# Single-residue replacements in a minibinder against an Aureivirga winged helix-turn-helix regulator

Target sequence: MKITIPQKDATNDQPLLALFDILGQNWSLRIIWSLKDGPCKFRELLYRCGTSSPTTLNKRIKELKNLHLLELSKDGYILTPLGLSLCTQLNLLKPWTKEWARKFPS

Starting binder sequence: SALEQAEKNYAEAQKIENPEEKAQFLVGVADFVILKFRAAGLHKTKRGRRIIRRVIRLIDEAIKQLPPDSEEAEDLREVKKMLEELLAQ

Computed backbone of the complex, before any changes:
């Protein structure tokens, strides 16, 4: 596994940088965002993430599960409470992205 | 290539211990094979047909690990039928 794990007693930015490493992996953000409104089965995540690689998607799901951000339920993959809390924080970027988009005509 | 990716998917499926996770993944693997192999005619090649049969076998083993009336087992039986139809083409 190449994903950096956050350290519980870190005295610097290590946990934040660990998060950047997680979010920088292919499909990690797309998986998290796809699950914000409820469970998704694996085949739907393949579609929503736009990947043609089941193995790559599964590795990302396994990594996010091992990092306590998602789990498998009877209705498909879902965000844990921690994963949902992260997604809530990411949603705060929306006003910023709207202003950013104004820099790009049509 | 699609053949190499399918072999990688097969190998990854064998590493999955949780039956429900394996079922979820195998449905995705079957979808990949049906889409990519049909598009490229690989279901008519010796290598492609061998891969399809291996995926079907792994699906059969996965079904044995699930409650027979589960949604996961039904999904696996559905994609198994589609793979068998692909072999018949």
């Amino acid at each position: 596994m190449k994903i950096t794990i956050p350290q519980k007693d870190a005295t610097n930015d290590q946990p934040l940088l660990a998060l950047f490493d997680i979010l920088g992996q292919n499909w990690s953000l797309r998986i998290i965002w796809s699950l914000k409104d409820g469970p998704c089965k694996f085949r739907e995540l393949l579609y929503r993430c736009g990947t043609s690689s089941p193995t790559t998607l599964n590795k990302r799901i396994k990594e996010l599960k091992n990092l306590h951000l998602l789990e498998l339920s009877k209705d498909g993959y879902i965000l844990t409470p921690l994963g949902l809390s992260l997604c809530t924080q990411l949603n705060l970027l929306k006003p910023w992205t709207k202003e950013w988009a104004r820099k790009f005509p049509s | 290539s699609a053949l190499e990716q399918a072999e990688k998917n097969y190998a990854e499926a064998q590493k999955i211990e949780n039956p429900e996770e394996k079922a979820q993944f195998l449905v995705g693997v079957a979808d990949f094979v049906i889409l990519k192999f049909r598009a490229a005619g690989l279901h008519k090649t010796k290598r492609g047909r061998r891969i399809i049969r291996r995926v079907i076998r792994l699906i059969d083993e996965a079904i044995k690990q699930l409650p027979p009336d589960s949604e996961e087992a039904e999904d696996l039986r559905e994609v198994k039928k589609m793979l068998e139809e692909l072999l018949a083409q």

The target was a winged helix-turn-helix transcriptional regulator from Aureivirga, or possibly one domain of it. The site included helical residues (F42, R43, P54, T55, N58 and K65), loop residues (K41, S52 and S53) and strand residues (L72 and Y77). The 89-residue starting binder placed helix 1 against target P54 and T55, laid helix 2 across most of the site, and reached target K41 with E71 and D75 of helix 4.

All structures and binding effects here were computed; no binder was made or assayed.

## Trial 1: K8A

K8A, in binder helix 1, left predicted binding essentially unchanged and was not kept. The lysine had rested against target T55, which the shorter alanine only grazed. That packing therefore seemed to contribute little.

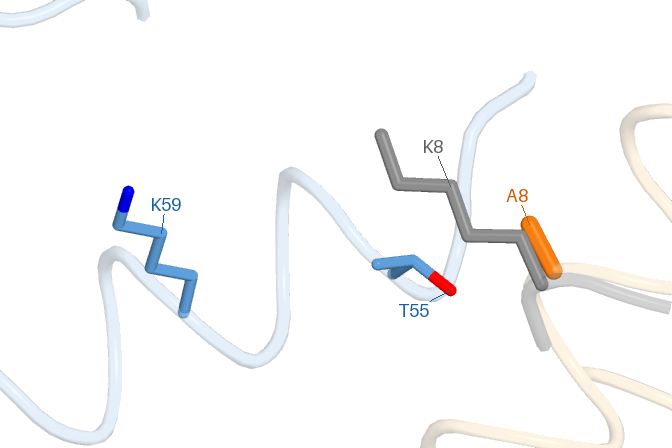
K8A near target T55 and K59, with the old side chain in gray, the new one in orange and target residues in blue. Here and below, any dashes link polar atoms that lie close in one sampled model; only those that persist from model to model count as bonds in the text.

## Trial 2: Q5R

With Q5R in helix 1, the binder was predicted to bind more weakly. Glutamine had only brushed target S53 and T55, whereas arginine hydrogen-bonded to the backbone of target S52. However, binder E12, Q24 and F32 lost their packing against target T55, L72 and S52, respectively. These losses probably outweighed the new bond.

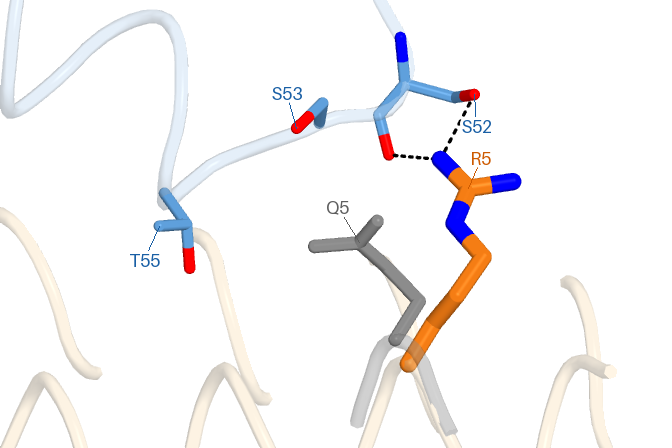
Q5R beside target S52, S53 and T55.

## Trial 3: E12L

The helix 1 replacement E12L greatly reduced predicted binding. Glutamate had lain against target T55, but the leucine variant could not be placed reliably on the target. Removing a negative charge beside a polar, lysine-rich surface may have been responsible.

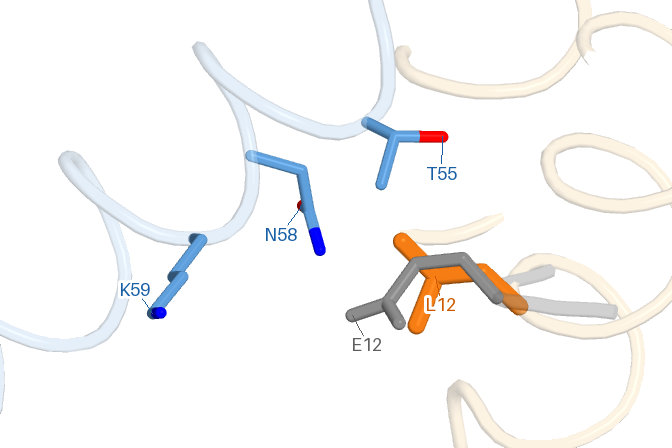
E12L with target T55, N58 and K59.

## Trial 4: Q24D

Predicted affinity was much lower after Q24D in helix 2. Glutamine had packed against target K41 and L72 and hydrogen-bonded to the backbone of target F42. No dependable binding mode emerged with aspartate, which is shorter and lacks the amide donor, and so plausibly could not make the same bond.

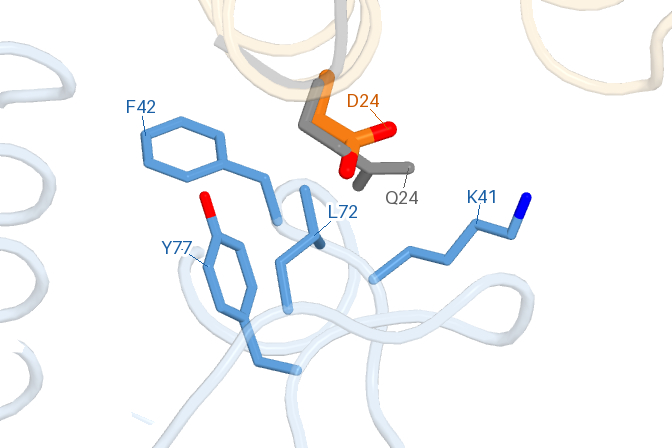
Q24D among target K41, F42, L72 and Y77.

## Trial 5: E12N

E12N was predicted to destabilize the complex severely. Asparagine hydrogen-bonded to target T55 in place of the glutamate's packing. Binder N9 lost its bond to the T55 backbone, and binder Q24 exchanged packing against target L72 for F42. Since leucine had also fared poorly, position 12 appeared to need glutamate's charge or reach, with polarity alone insufficient.

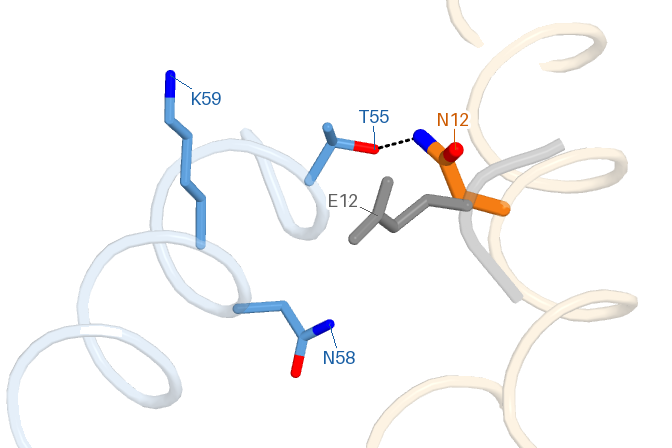
E12N near target T55, N58 and K59.

## Trial 6: D31E

The modelled interface deteriorated sharply with D31E in helix 2. Aspartate had formed a salt bridge with target R43, and the variant had no well-defined position on the target. Glutamate retains the charge but adds a methylene group, suggesting that this pairing depended on side-chain length.

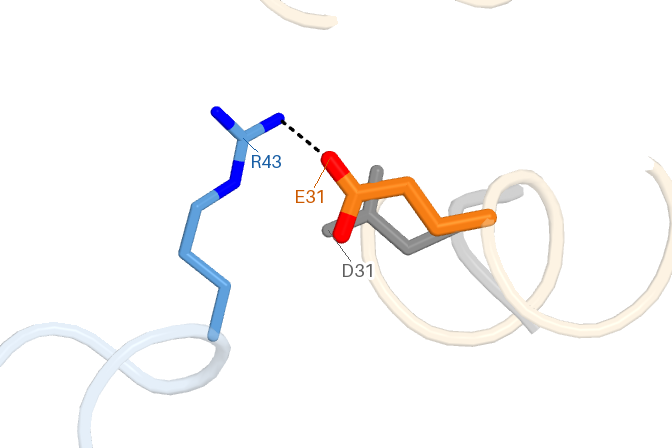
D31E opposite target R43.

## Trial 7: E21M

A binder carrying E21M in helix 2 was predicted to bind far more weakly. Glutamate had paired with target K65 and leaned against target L72. Methionine could in principle preserve the packing but not the salt bridge. Loss of charge was thus a likely cause, although the new complex was too uncertain to inspect.

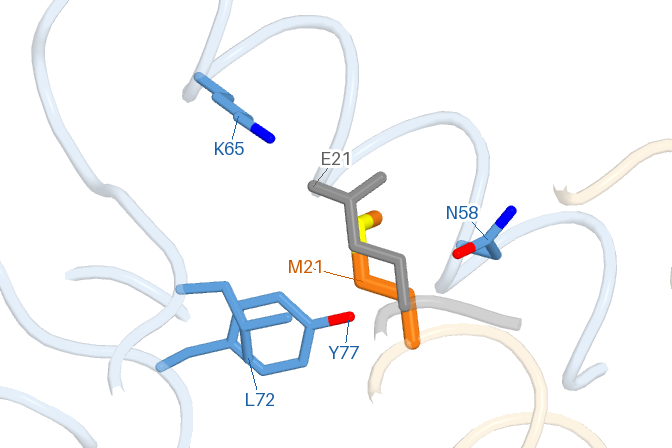
E21M with target N58, K65, L72 and Y77.

## Trial 8: Q5L

Q5L lowered predicted affinity. The glutamine's faint contact with target S53 and T55 disappeared, and leucine found no lasting partner. A hydrocarbon side chain presumably had little to offer these hydroxyl-bearing residues.

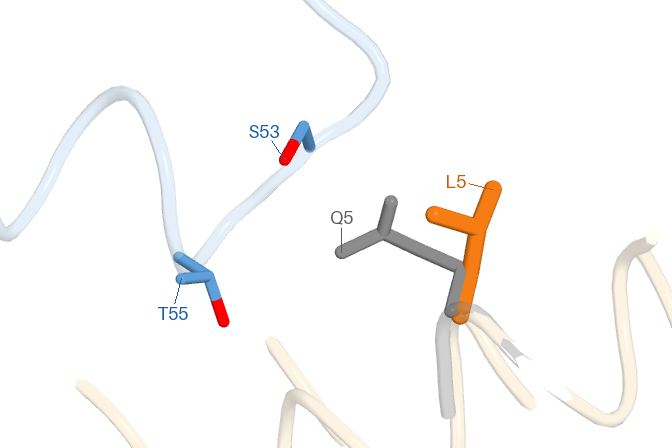
Q5L beside target S53 and T55.

## Trial 9: Q24W

Introducing Q24W into the starting binder, still the best design so far, strongly reduced predicted binding. Glutamine had fitted against target K41 and L72 while bonding to the F42 backbone; tryptophan yielded no trustworthy arrangement. The bulky indole may have been hard to accommodate and unable to reproduce that bond.

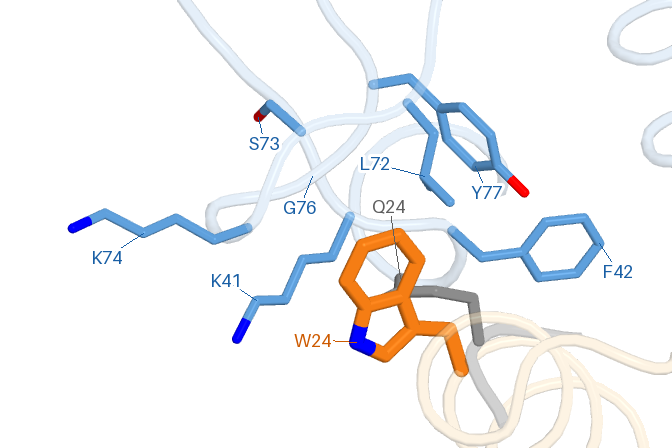
Q24W among target K41, F42, L72 and Y77.

## Trial 10: E72M

E72M, in binder helix 4, improved predicted binding. Glutamate had just reached target K74, while methionine lightly touched target L72, S73 and K74. Binder Q24 gained packing against target F42 and Y77, although binder N9 lost its bond to the target T55 backbone. The methionine's own contacts were too slight to explain the gain, which may have been indirect. This variant became the best design so far.

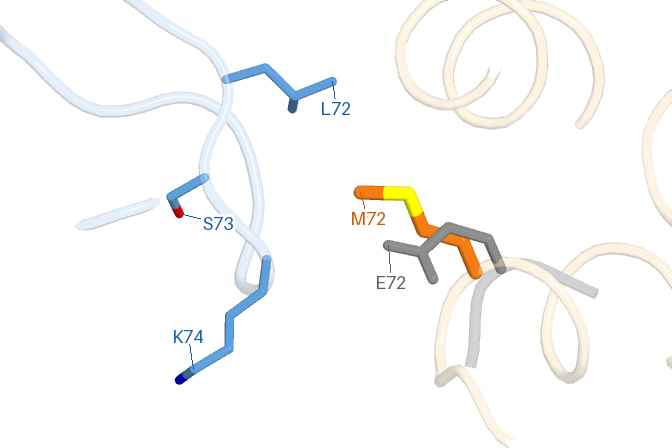
Binder E72M alongside target L72, S73 and K74.

## Trial 11: Q24W

Added to the E72M design, Q24W was predicted to destabilize the complex greatly. Here glutamine had been nestled among target K41, F42, L72 and Y77, with its hydrogen bond to the F42 backbone intact. The tryptophan variant again lacked a credible placement, consistent with a site better suited to a slender amide.

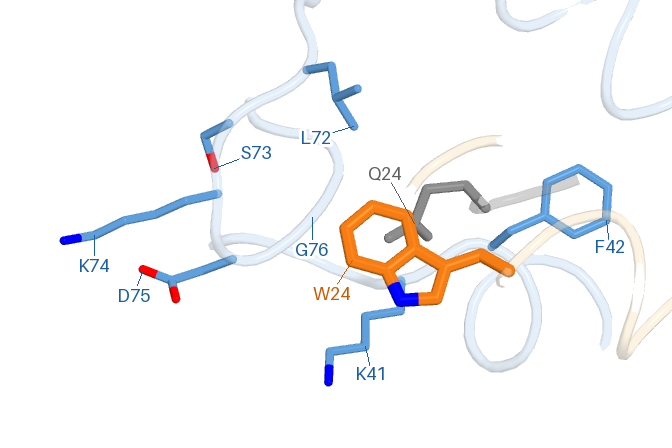
Q24W with target K41, F42, L72 and G76.

## Trial 12: N9L

N9L, in helix 1 of the E72M design, made predicted affinity much lower. Leucine preserved the asparagine's packing against target P54 but lost its hydrogen bond to target T55. Binder E12 gained a bond to T55, while binder F25 and F32 ceased packing against target T55 and S52, respectively. As leucine and asparagine are similar in size, the polar amide was probably what mattered.

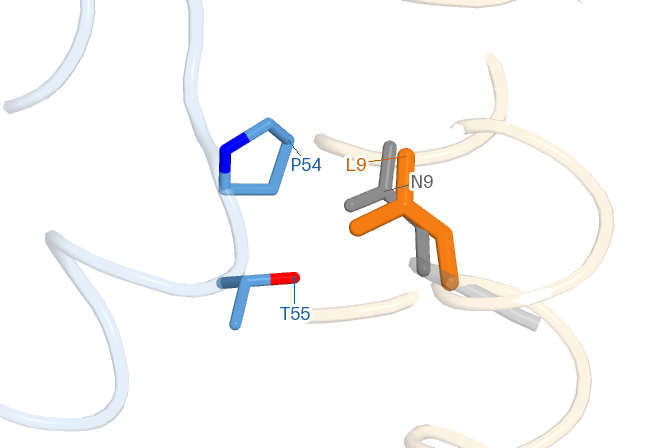
N9L next to target P54 and T55.

## Trial 13: N9F

Predicted binding also fell steeply with N9F. The asparagine's contacts with target P54 and T55 gave way to a complex that could not be modelled with confidence. Like leucine, phenylalanine lacks a hydrogen-bonding group for T55, and its bulk may have been an added burden.

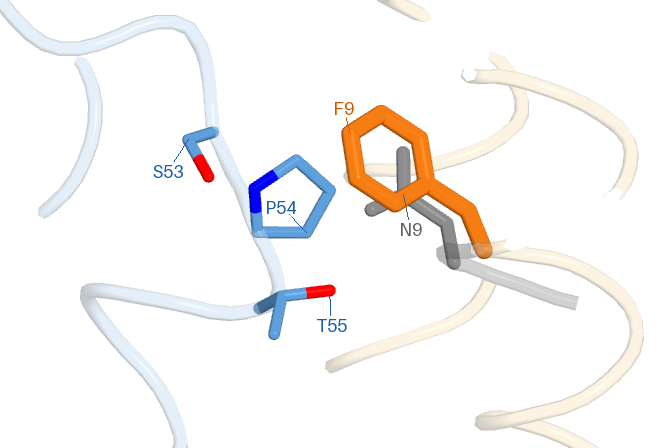
N9F near target S53, P54 and T55.

## Trial 14: G28L

G28L in helix 2 caused a large deterioration of the modelled interface. Glycine had sat just within reach of target F42, L46 and P54. Although this nonpolar patch might seem to invite leucine, the variant had no reliable docked position. The helix probably passed too close to the target to leave room for it.

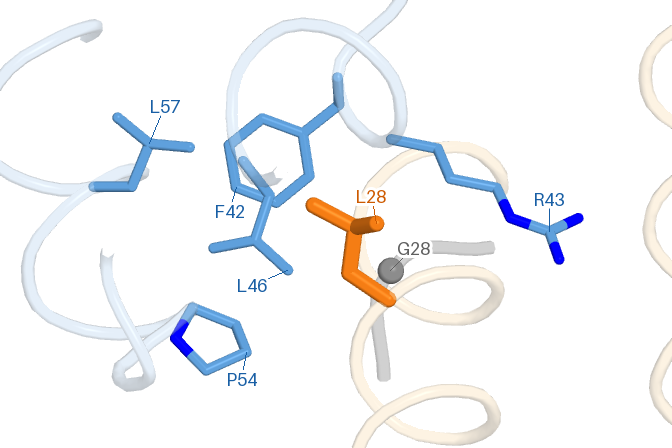
G28L facing target F42, R43, L46, P54 and L57.

## Trial 15: Q5E

With Q5E, the E72M design was predicted to bind more tightly. Where glutamine had merely skimmed the target, glutamate packed against its S53 and P54 and hydrogen-bonded to S53 and the T55 backbone. Binder N9 gained a backbone-mediated bond with target T55, while binder Q24 lost its packing against target F42.

Target P54 and T55 lay at the start of a helix, where exposed backbone NH groups commonly favor a carboxylate. This could explain why glutamate outperformed glutamine, leucine and arginine. Q5E was carried forward with E72M.

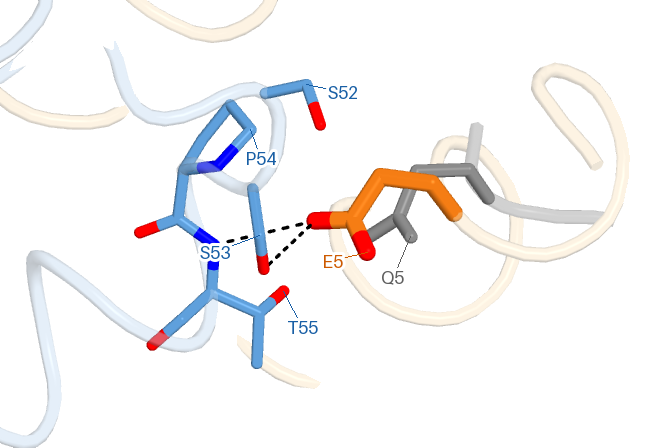
Q5E beside target S52, S53, P54 and T55.

## Trial 16: Q24W

In the design bearing Q5E and E72M, Q24W reduced predicted binding, though less drastically than before. Tryptophan retained packing against target K41, L72 and Y77 and extended to G76, but the bond to the F42 backbone vanished. Binder D75 also lost its salt bridge to target K41, and binder F25 its packing against target T55. New contacts from binder E5 and K8 to target T55, and from binder E12 to target N58, apparently did not compensate.

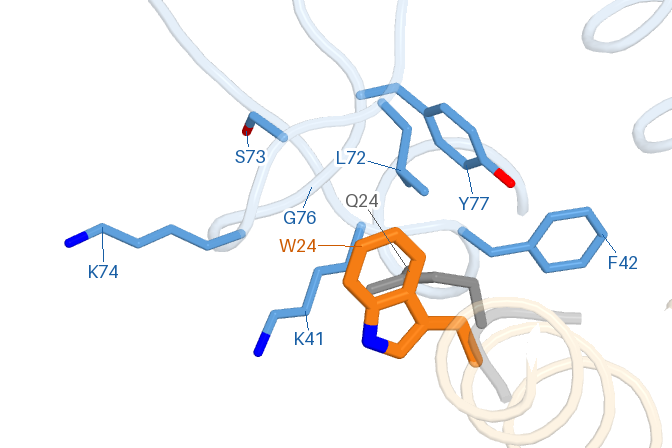
Q24W among target K41, F42, L72, G76 and Y77.

## Trial 17: A6G

Predicted affinity stayed about level with the best design so far after A6G in helix 1. Neither alanine nor glycine engaged the target consistently. Binder E5 gained a hydrogen bond to target T55, and binder K8 and E12 packed against target T55 and K59, respectively. These additions brought no evident benefit, and the replacement was not kept.

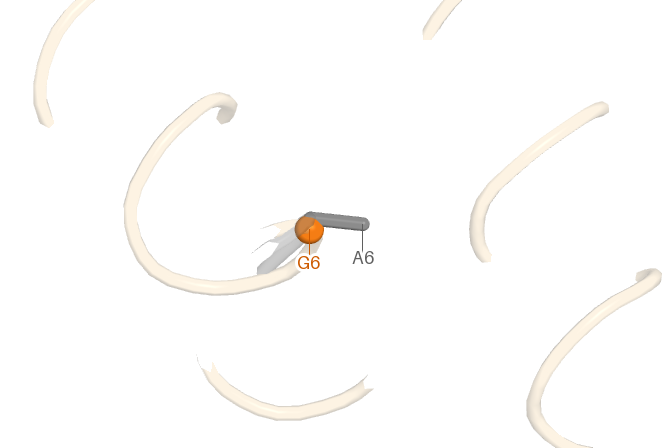
A6G, with no target residue near enough to be drawn.

## The design with Q5E and E72M

The best design overall carried Q5E and E72M and was predicted to bind far more tightly than the starting binder. In its confidently modelled interface, binder E12 lay against target T55, hydrogen-bonded to N58 and formed a salt bridge with K62.

Final binder sequence: SALEEAEKNYAEAQKIENPEEKAQFLVGVADFVILKFRAAGLHKTKRGRRIIRRVIRLIDEAIKQLPPDSEMAEDLREVKKMLEELLAQ

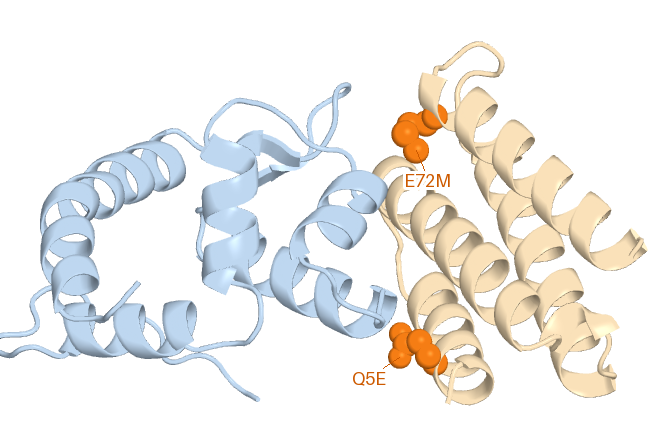
The whole final complex, with the target in pale blue, the binder in pale orange and the Q5E and E72M side chains as orange spheres.

## What the predictions favored

The predictions favored precisely placed acidic side chains facing the target's basic residues: binder E12 at target K62, E21 at K65, and the shorter D31 at R43. They also favored polar groups able to hydrogen-bond to the target's backbone or hydroxyls, with binder E5 and N9 at target S53 to T55 and binder Q24 at target F42. Methionine was preferred to glutamate at binder position 72, on the interface rim.

Binder F25 and F32 supplied aromatic packing around target P54, V27 rested against target R43, and E71 and D75 paired with target K41, although none of these positions was varied. Binder positions 6 and 8 tolerated smaller residues.

The replacements to avoid, according to the models, were those that neutralized binder E12 or E21, lengthened D31, removed the amide of N9 or Q24, added bulk at G28, or put arginine or leucine at position 5. Wherever a hydrophobic side chain displaced an existing hydrogen bond or salt bridge to the target, predicted binding was reduced.